# Side-chain changes in an antibody Fv directed at fungal Sm protein F

A surface rich in carboxylates and amides poses a chemical problem: a binder must replace the water it strips from these groups with well-placed hydrogen bonds and countercharges. This site on Sm protein F, from Fungi incertae sedis, combines such groups with lysines and a few hydrophobic side chains, spread over strands and loops. All structures and all shifts in binding described here were computed, not measured.

Target sequence: MAGGIVAINPKPFLESNKGKALLVKLKWGQEYKGLLQSFDSYMNILLANAEEYMDGNSCGMLGEVLIRCNNVLYIREIDENLMEE

Starting Fv: VH: DVQLQESGPSLVKPSQTLSLTCSVTGDPRSTRAMSWIRKFPGNRLEYMGYVTYKGRTNYNPSLKSRISITRDTSKNQYYLDLNSVTTEDTATYYCANRSLDYWGQGTLVTVSA VL: DIVLTQSPATLSVTPGNSVSLSCRASQSIGDLLHWYQQKSHESPRLLIKFADKLVSGIPSRFSGSGSGTDFTLSINSVETEDFGMYFCQQLVNQPRTFGGGTKLEIK

The two are predicted to dock like this:
Amino acid sequence: MAGGIVAINPKPFLESNKGKALLVKLKWGQEYKGLLQSFDSYMNILLANAEEYMDGNSCGMLGEVLIRCNNVLYIREIDENLMEE
Amino acid sequence: DVQLQESGPSLVKPSQTLSLTCSVTGDPRSTRAMSWIRKFPGNRLEYMGYVTYKGRTNYNPSLKSRISITRDTSKNQYYLDLNSVTTEDTATYYCANRSLDYWGQGTLVTVSA
Amino acid sequence: DIVLTQSPATLSVTPGNSVSLSCRASQSIGDLLHWYQQKSHESPRLLIKFADKLVSGIPSRFSGSGSGTDFTLSINSVETEDFGMYFCQQLVNQPRTFGGGTKLEIK
Repeated sequence: MAGGIVAINPKPFLESNKGKALLVKLKWGQEYKGLLQSFDSYMNILLANAEEYMDGNSCGMLGEVLIRCNNVLYIREIDENLMEE
Repeated sequence: DVQLQESGPSLVKPSQTLSLTCSVTGDPRSTRAMSWIRKFPGNRLEYMGYVTYKGRTNYNPSLKSRISITRDTSKNQYYLDLNSVTTEDTATYYCANRSLDYWGQGTLVTVSA
Repeated sequence: DIVLTQSPATLSVTPGNSVSLSCRASQSIGDLLHWYQQKSHESPRLLIKFADKLVSGIPSRFSGSGSGTDFTLSINSVETEDFGMYFCQQLVNQPRTFGGGTKLEIK
């Protein structure tokens, strides 16, 4: 399974993953899984069809979620068909 | 690879429950979540909802509490139940994986007295 | 729900000519839009993923463009096998709604 990158310079990763399913792990333990809709020059990330996970368990569908870059621990690509893994 | 096949009755009477099965063969990783879509006679497509590997569902609000999508992992099958049907539910019904790149052949269900 | 408006509803074209089909979203959806083709008596077939990414096996005469709210499917030099219905679909919110479709028919 492809690993994510540490957010040292995430712009190339985000550019190559527009429209792909991502797992975004926050420094506080939450994970968000969704489709990369857009990101801005400050590397804030907008996910679509996003679902929140804590300790591997879904906490519910959120729809569109804006994630501030400074809260991100890491990001990795995932397969949309395998979101519950 | 992956093959999806819908099956079930082609004719259902009003007020009954429409019940369809989606059978899956091939790579199971691509089909761990299954969607149902229907096409009405006027060529309009409606996304009905999905069920995930762990059994969680998300339904189109327009179908309210009439719809149920379930699965049996031991049989690699997914099921659609639509309660209290009317002639307006006449459509071709498709199952498709979550990313919608694999579709079944579709099955026409006619609702008439 | 996010509404997708496709235009025109019907597009008549002589084979060999090029066409563009429009899909407009009621709110910004970034690049999260798919295009499907459905010929008579067939299942929908995914043509373009994420606005502009051609699916493997789809002829290169098909291309997609746009982002945000305005999207275009282009067919360069339409062939007789291309006639049928074309649908767009948004991927931002559930339900993942489809547009009303454009029928491409022979002129």

Binder residues carry the prefix H: (heavy chain) or L: (light chain), and target residues have none. Numbering is sequential along each chain. Each candidate was made from the current lead, initially the starting Fv, and its changes were kept only where stated.

## CDR-H3, CDR-H2 and the target's C-terminal residues

H:S99T ranked better than the starting Fv and became the current lead. The serine had hydrogen-bonded to N81 through both backbone and side chain. Threonine kept the side-chain bond and packed against E80 and N81. Its extra methyl group probably improved the fit, although H:R32 lost its packing against L82 and H:R98 its backbone bond to N81.

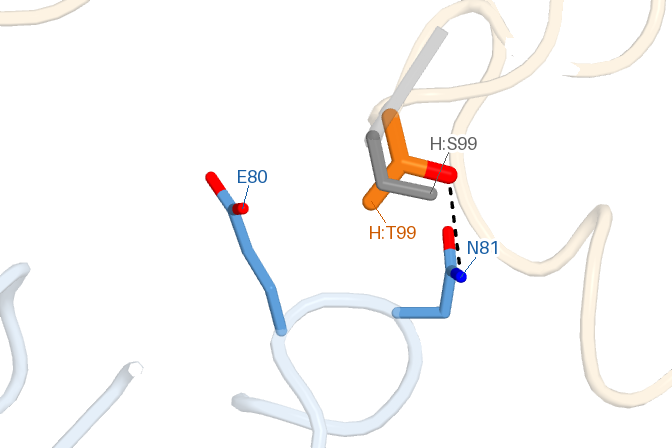
H:S99T is shown beside E80 and N81, with the old side chain gray, the new one orange and target residues blue. Dashes in these pictures mark polar contacts in a single prediction; the text goes by what most predictions agree on, which may be fewer bonds.

With H:K54R/L:Q94N, predicted binding was far weaker. Arginine lay against E84 and E85, exchanging the lysine's backbone hydrogen bond to E84 for a bond to the backbone of E85. In CDR-L3, the shorter amide lost its hydrogen bond to N49 and only grazed N49 and M61. Either change could have been responsible.

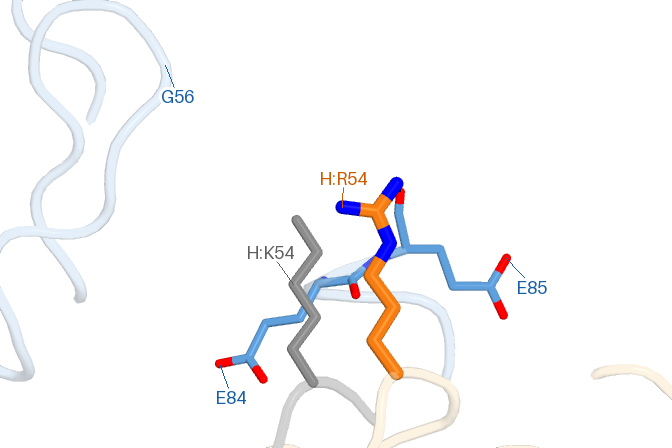
H:K54R is shown with G56, E84 and E85.

H:N97L ranked far worse than the current lead. The asparagine had made only marginal contact with N81, and the leucine variant could not be placed reliably on the target. So slight a contact does not explain the loss, though the asparagine may have helped shape CDR-H3.

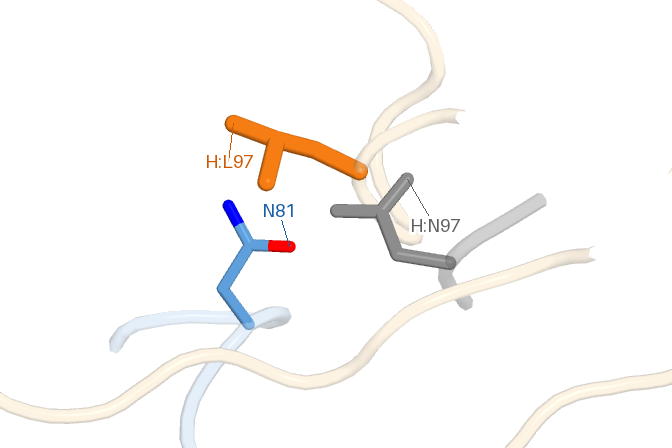
H:N97L is shown next to N81.

The candidate H:K54R/L:K53R/L:Q94N was predicted to bind far more weakly. L:R53 reached the backbone of K18, L:N94 held the hydrogen bond to N49, and H:R32 regained L82. However, H:R54 packed against E84 without the lysine's backbone bond, H:T52 lost its own bond to E84, and L:L91 came away from L35. Because the N49 bond survived, disturbance around E84 seemed a likelier cause than the shorter amide.

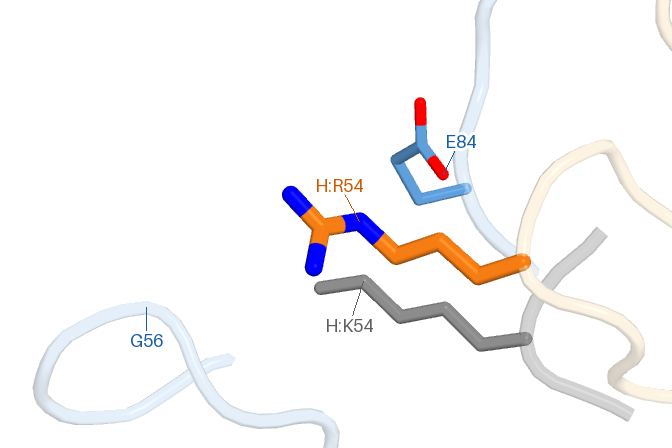
H:K54R is shown with G56 and E84.

## CDR-H1, CDR-L1 and CDR-L3

Predicted binding was much weaker for H:R32D/L:S28N/L:L32F, and no dependable pose emerged. In the current lead, H:R32 formed a salt bridge with E85, L:S28 brushed Q37, and L:L32 rested on G19, L35 and Q37. Aspartate might have repelled E85, and phenylalanine might have crowded the leucine's site, but the three effects could not be separated.

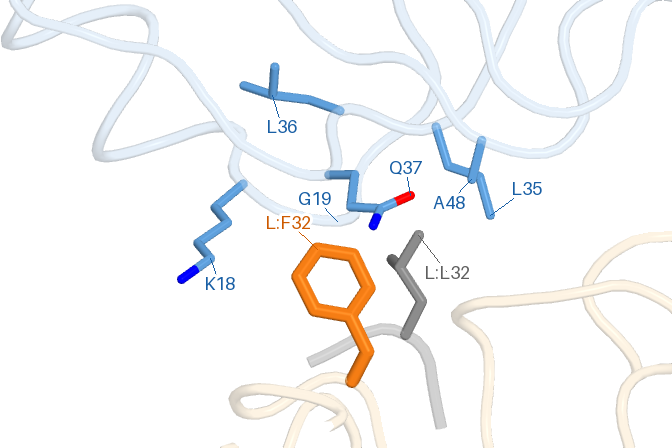
L:L32F is shown among K18, G19, L35, L36, Q37 and A48.

H:T31A/L:Q94F ranked worse. Neither residue at H:31 contacted the target consistently. The phenyl ring, lacking a polar group, could not replace the glutamine's hydrogen bond and merely skimmed N49. Elsewhere, H:R32 replaced H:R29 against L82, H:R98 regained its backbone bond to N81, and H:K54 lost its backbone bond to E84. The missing N49 bond was a plausible contributor.

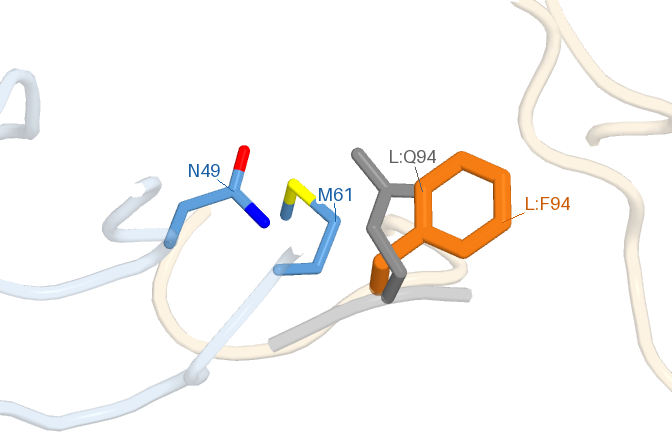
L:Q94F is shown with N49 and M61.

On its own, L:Q94H was predicted to bind more weakly than the current lead. Histidine hydrogen-bonded to N49 as glutamine had, and H:R32 gained packing against L82, so the contacts did not account for the result. A rigid ring may have suited this position less well than an amide.

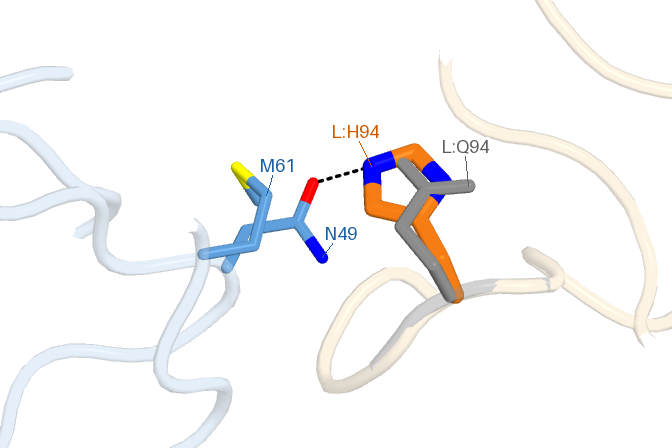
L:Q94H is shown beside N49 and M61.

## CDR-H2, CDR-L3 and CDR-L2

H:K54R/L:V92S gave weaker predicted binding. The valine had packed against Q37, A48 and E64 and shared a backbone hydrogen bond with N49, whereas serine made no lasting contact. The pose shifted, and H:R54 formed salt bridges with E51 and E84, bonded to S58 and lay against M61 and E85. H:R32 switched from E85 to E84, while H:T52 lost its hold on E84. The new ion pairs apparently did not repay what was given up.

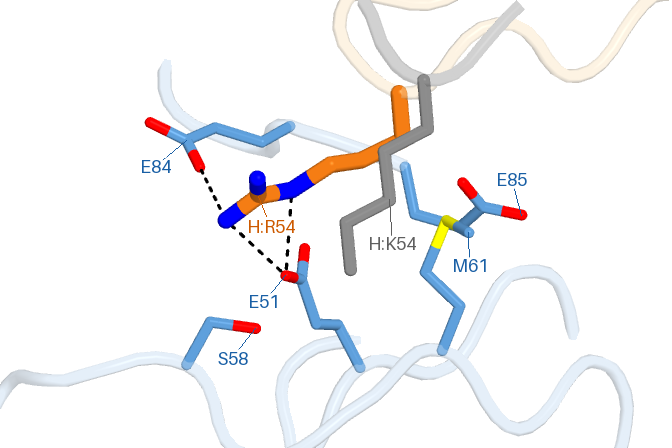
H:K54R is shown with E51, S58, M61, E84 and E85, with the old binder laid onto the new pose.

L:K53R left the ranking about the same and was not kept. Lysine had no stable target contact, and arginine added a hydrogen bond to the backbone of K18. Such a bond may gain little over the bonds to water that it replaces.

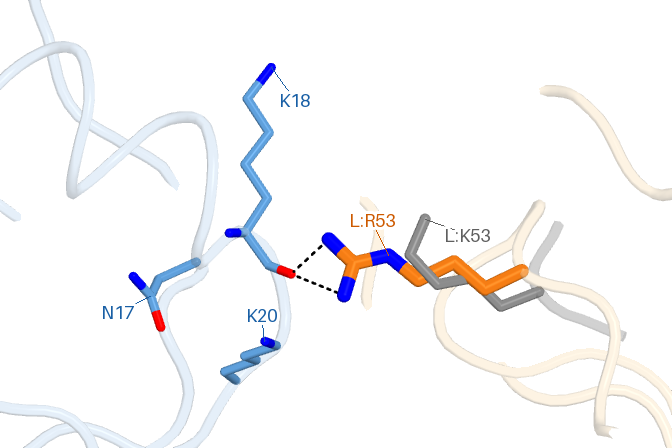
L:K53R is shown near N17, K18 and K20.

## CDR-H1 and the light-chain loops

H:R32K/H:A33I/L:Q94N was predicted to bind more tightly, and all three changes passed into the current lead. H:K32 preserved the salt bridge with E85 and packed against L82. H:I33 reached N81, where alanine had made no regular contact, and L:N94 maintained the bond to N49. H:R98 gained hydrogen bonds to N49 and N81, while H:R29 left L82 and H:T99 left E80.

Closer packing around N81 and L82 was a reasonable explanation, although no single change could be credited. The presence of L:Q94N here also suggested that H:K54R had been the greater liability when those two were combined.

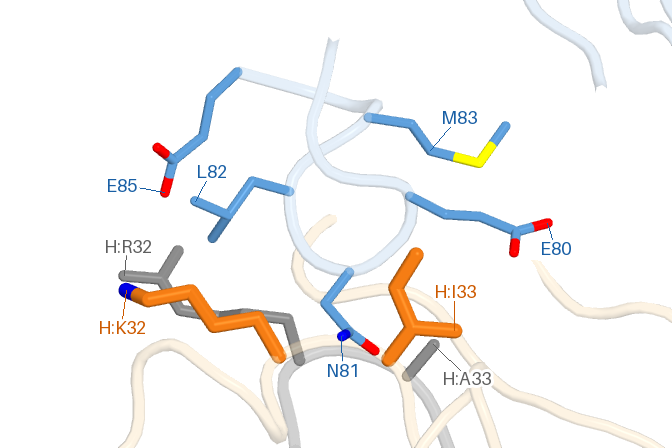
H:R32K/H:A33I is shown with E80, N81, L82, M83 and E85.

L:K53R/L:V92K ranked better and became the current lead. L:K92 gave up the valine's packing against A48 and E64, but kept the backbone bond with N49 and formed a salt bridge with E64. L:R53, replacing an unengaged lysine, bonded to the backbones of N17 and K18 and lay against K20 despite their like charges. H:R98 lost its packing against E80. Since L:K53R alone had been neutral in the previous lead, the E64 salt bridge was the likelier source of the gain, though the changes may have cooperated.

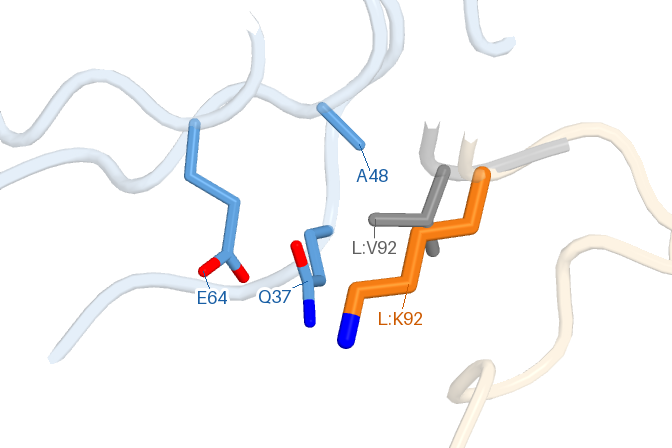
L:V92K is shown with Q37, A48 and E64.

Predicted binding was essentially unchanged by H:S30N, which was not carried forward. Serine had grazed N81, and asparagine made similarly faint contact with D79 and N81, while H:K32 lost its packing against L82. Both small polar residues seemed to sit at the fringe of the interface.

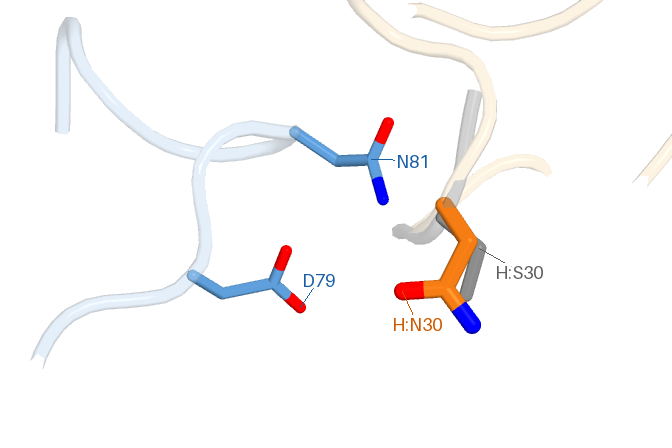
H:S30N is shown near D79 and N81.

## Contacts around E84, N49 and K20

H:K54R/L:F50Q ranked far worse, and its position on the target was uncertain. H:K54 had bonded to the backbone of G56 and engaged E84 through packing and its own backbone, while L:F50 had rested against K20. The candidate thus altered both heavy- and light-chain contacts, and either alteration may have been costly.

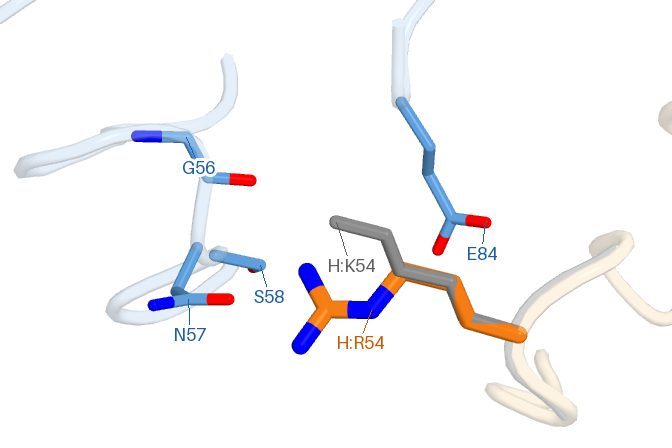
H:K54R is shown with G56, N57, S58 and E84, with the variant laid onto the earlier design's pose.

For L:N94L, predicted binding was far weaker, and no trustworthy complex was obtained. Leucine is close to asparagine in size, but its side chain cannot make the hydrogen bond to N49. Together with the histidine and phenylalanine candidates, this pointed to a preference for an amide at L:94.

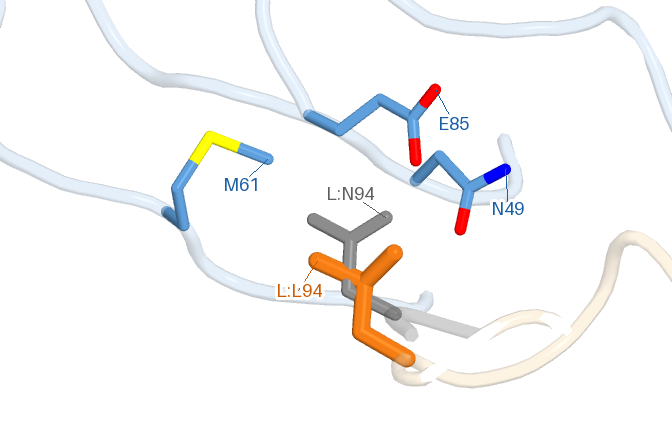
L:N94L is shown with N49, M61 and E85.

H:S30R/L:F50Q was predicted to bind much more weakly. Arginine replaced the serine's glancing contact with N81 by a salt bridge with D79. Glutamine settled against G19, whereas the phenyl ring had lain against K20. Both candidates containing L:F50Q fell sharply, suggesting that aromatic packing against the lysine mattered, although this change was never examined alone.

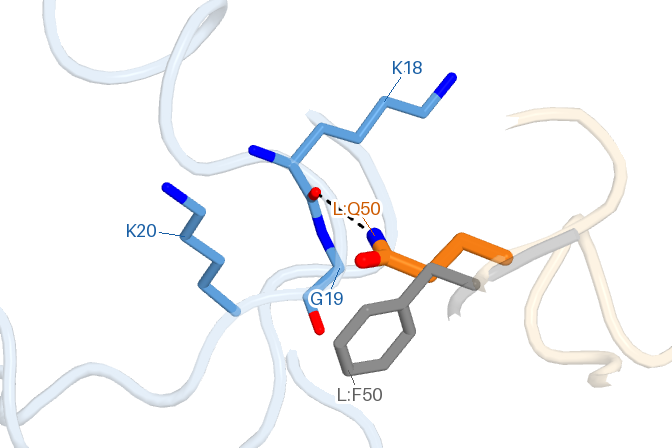
L:F50Q is shown beside K18, G19 and K20.

## The interface as a whole

The best design carried H:R32K/H:A33I/H:S99T/L:K53R/L:V92K/L:Q94N. It ranked far better than the starting Fv, and its interface was predicted with confidence.

Final Fv: VH: DVQLQESGPSLVKPSQTLSLTCSVTGDPRSTKIMSWIRKFPGNRLEYMGYVTYKGRTNYNPSLKSRISITRDTSKNQYYLDLNSVTTEDTATYYCANRTLDYWGQGTLVTVSA VL: DIVLTQSPATLSVTPGNSVSLSCRASQSIGDLLHWYQQKSHESPRLLIKFADRLVSGIPSRFSGSGSGTDFTLSINSVETEDFGMYFCQQLKNNPRTFGGGTKLEIK

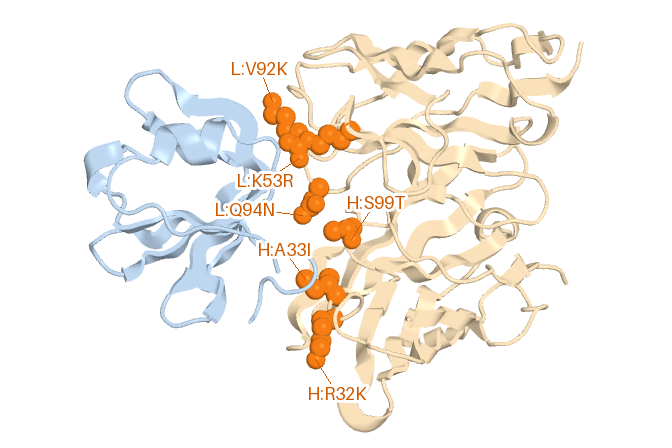
The whole final complex is shown with the target pale blue, the binder pale orange and side chains that differ from the start as orange spheres.

The predictions favored a binder that met the target's glutamates with well-placed basic side chains: H:R56 at E51 and E84, L:R96 at E80, and L:K92 at E64. Around N81 and L82 they favored close packing, supplied by threonine at H:99 and by the jointly introduced H:K32 and H:I33. E84 was also held by H:T52 and H:K54. N49 was best served by hydrogen bonds from an amide at L:94, the backbone of L:92, and the arginines L:R96 and H:R98. Nonpolar contact came from L:L32 and L:L91 against L35, and from L:F50 against K20.

Single changes argued against leucine at H:97 and against leucine or histidine at L:94. Combined changes argued, less directly, against arginine at H:54, glutamine at L:50, serine at L:92, an acid at H:32, and phenylalanine at L:32 or L:94. An extra salt bridge was not enough in itself: the predictions favored added contacts when the hydrogen bonds to N49 and E84 and the aromatic ring at L:50 were also preserved.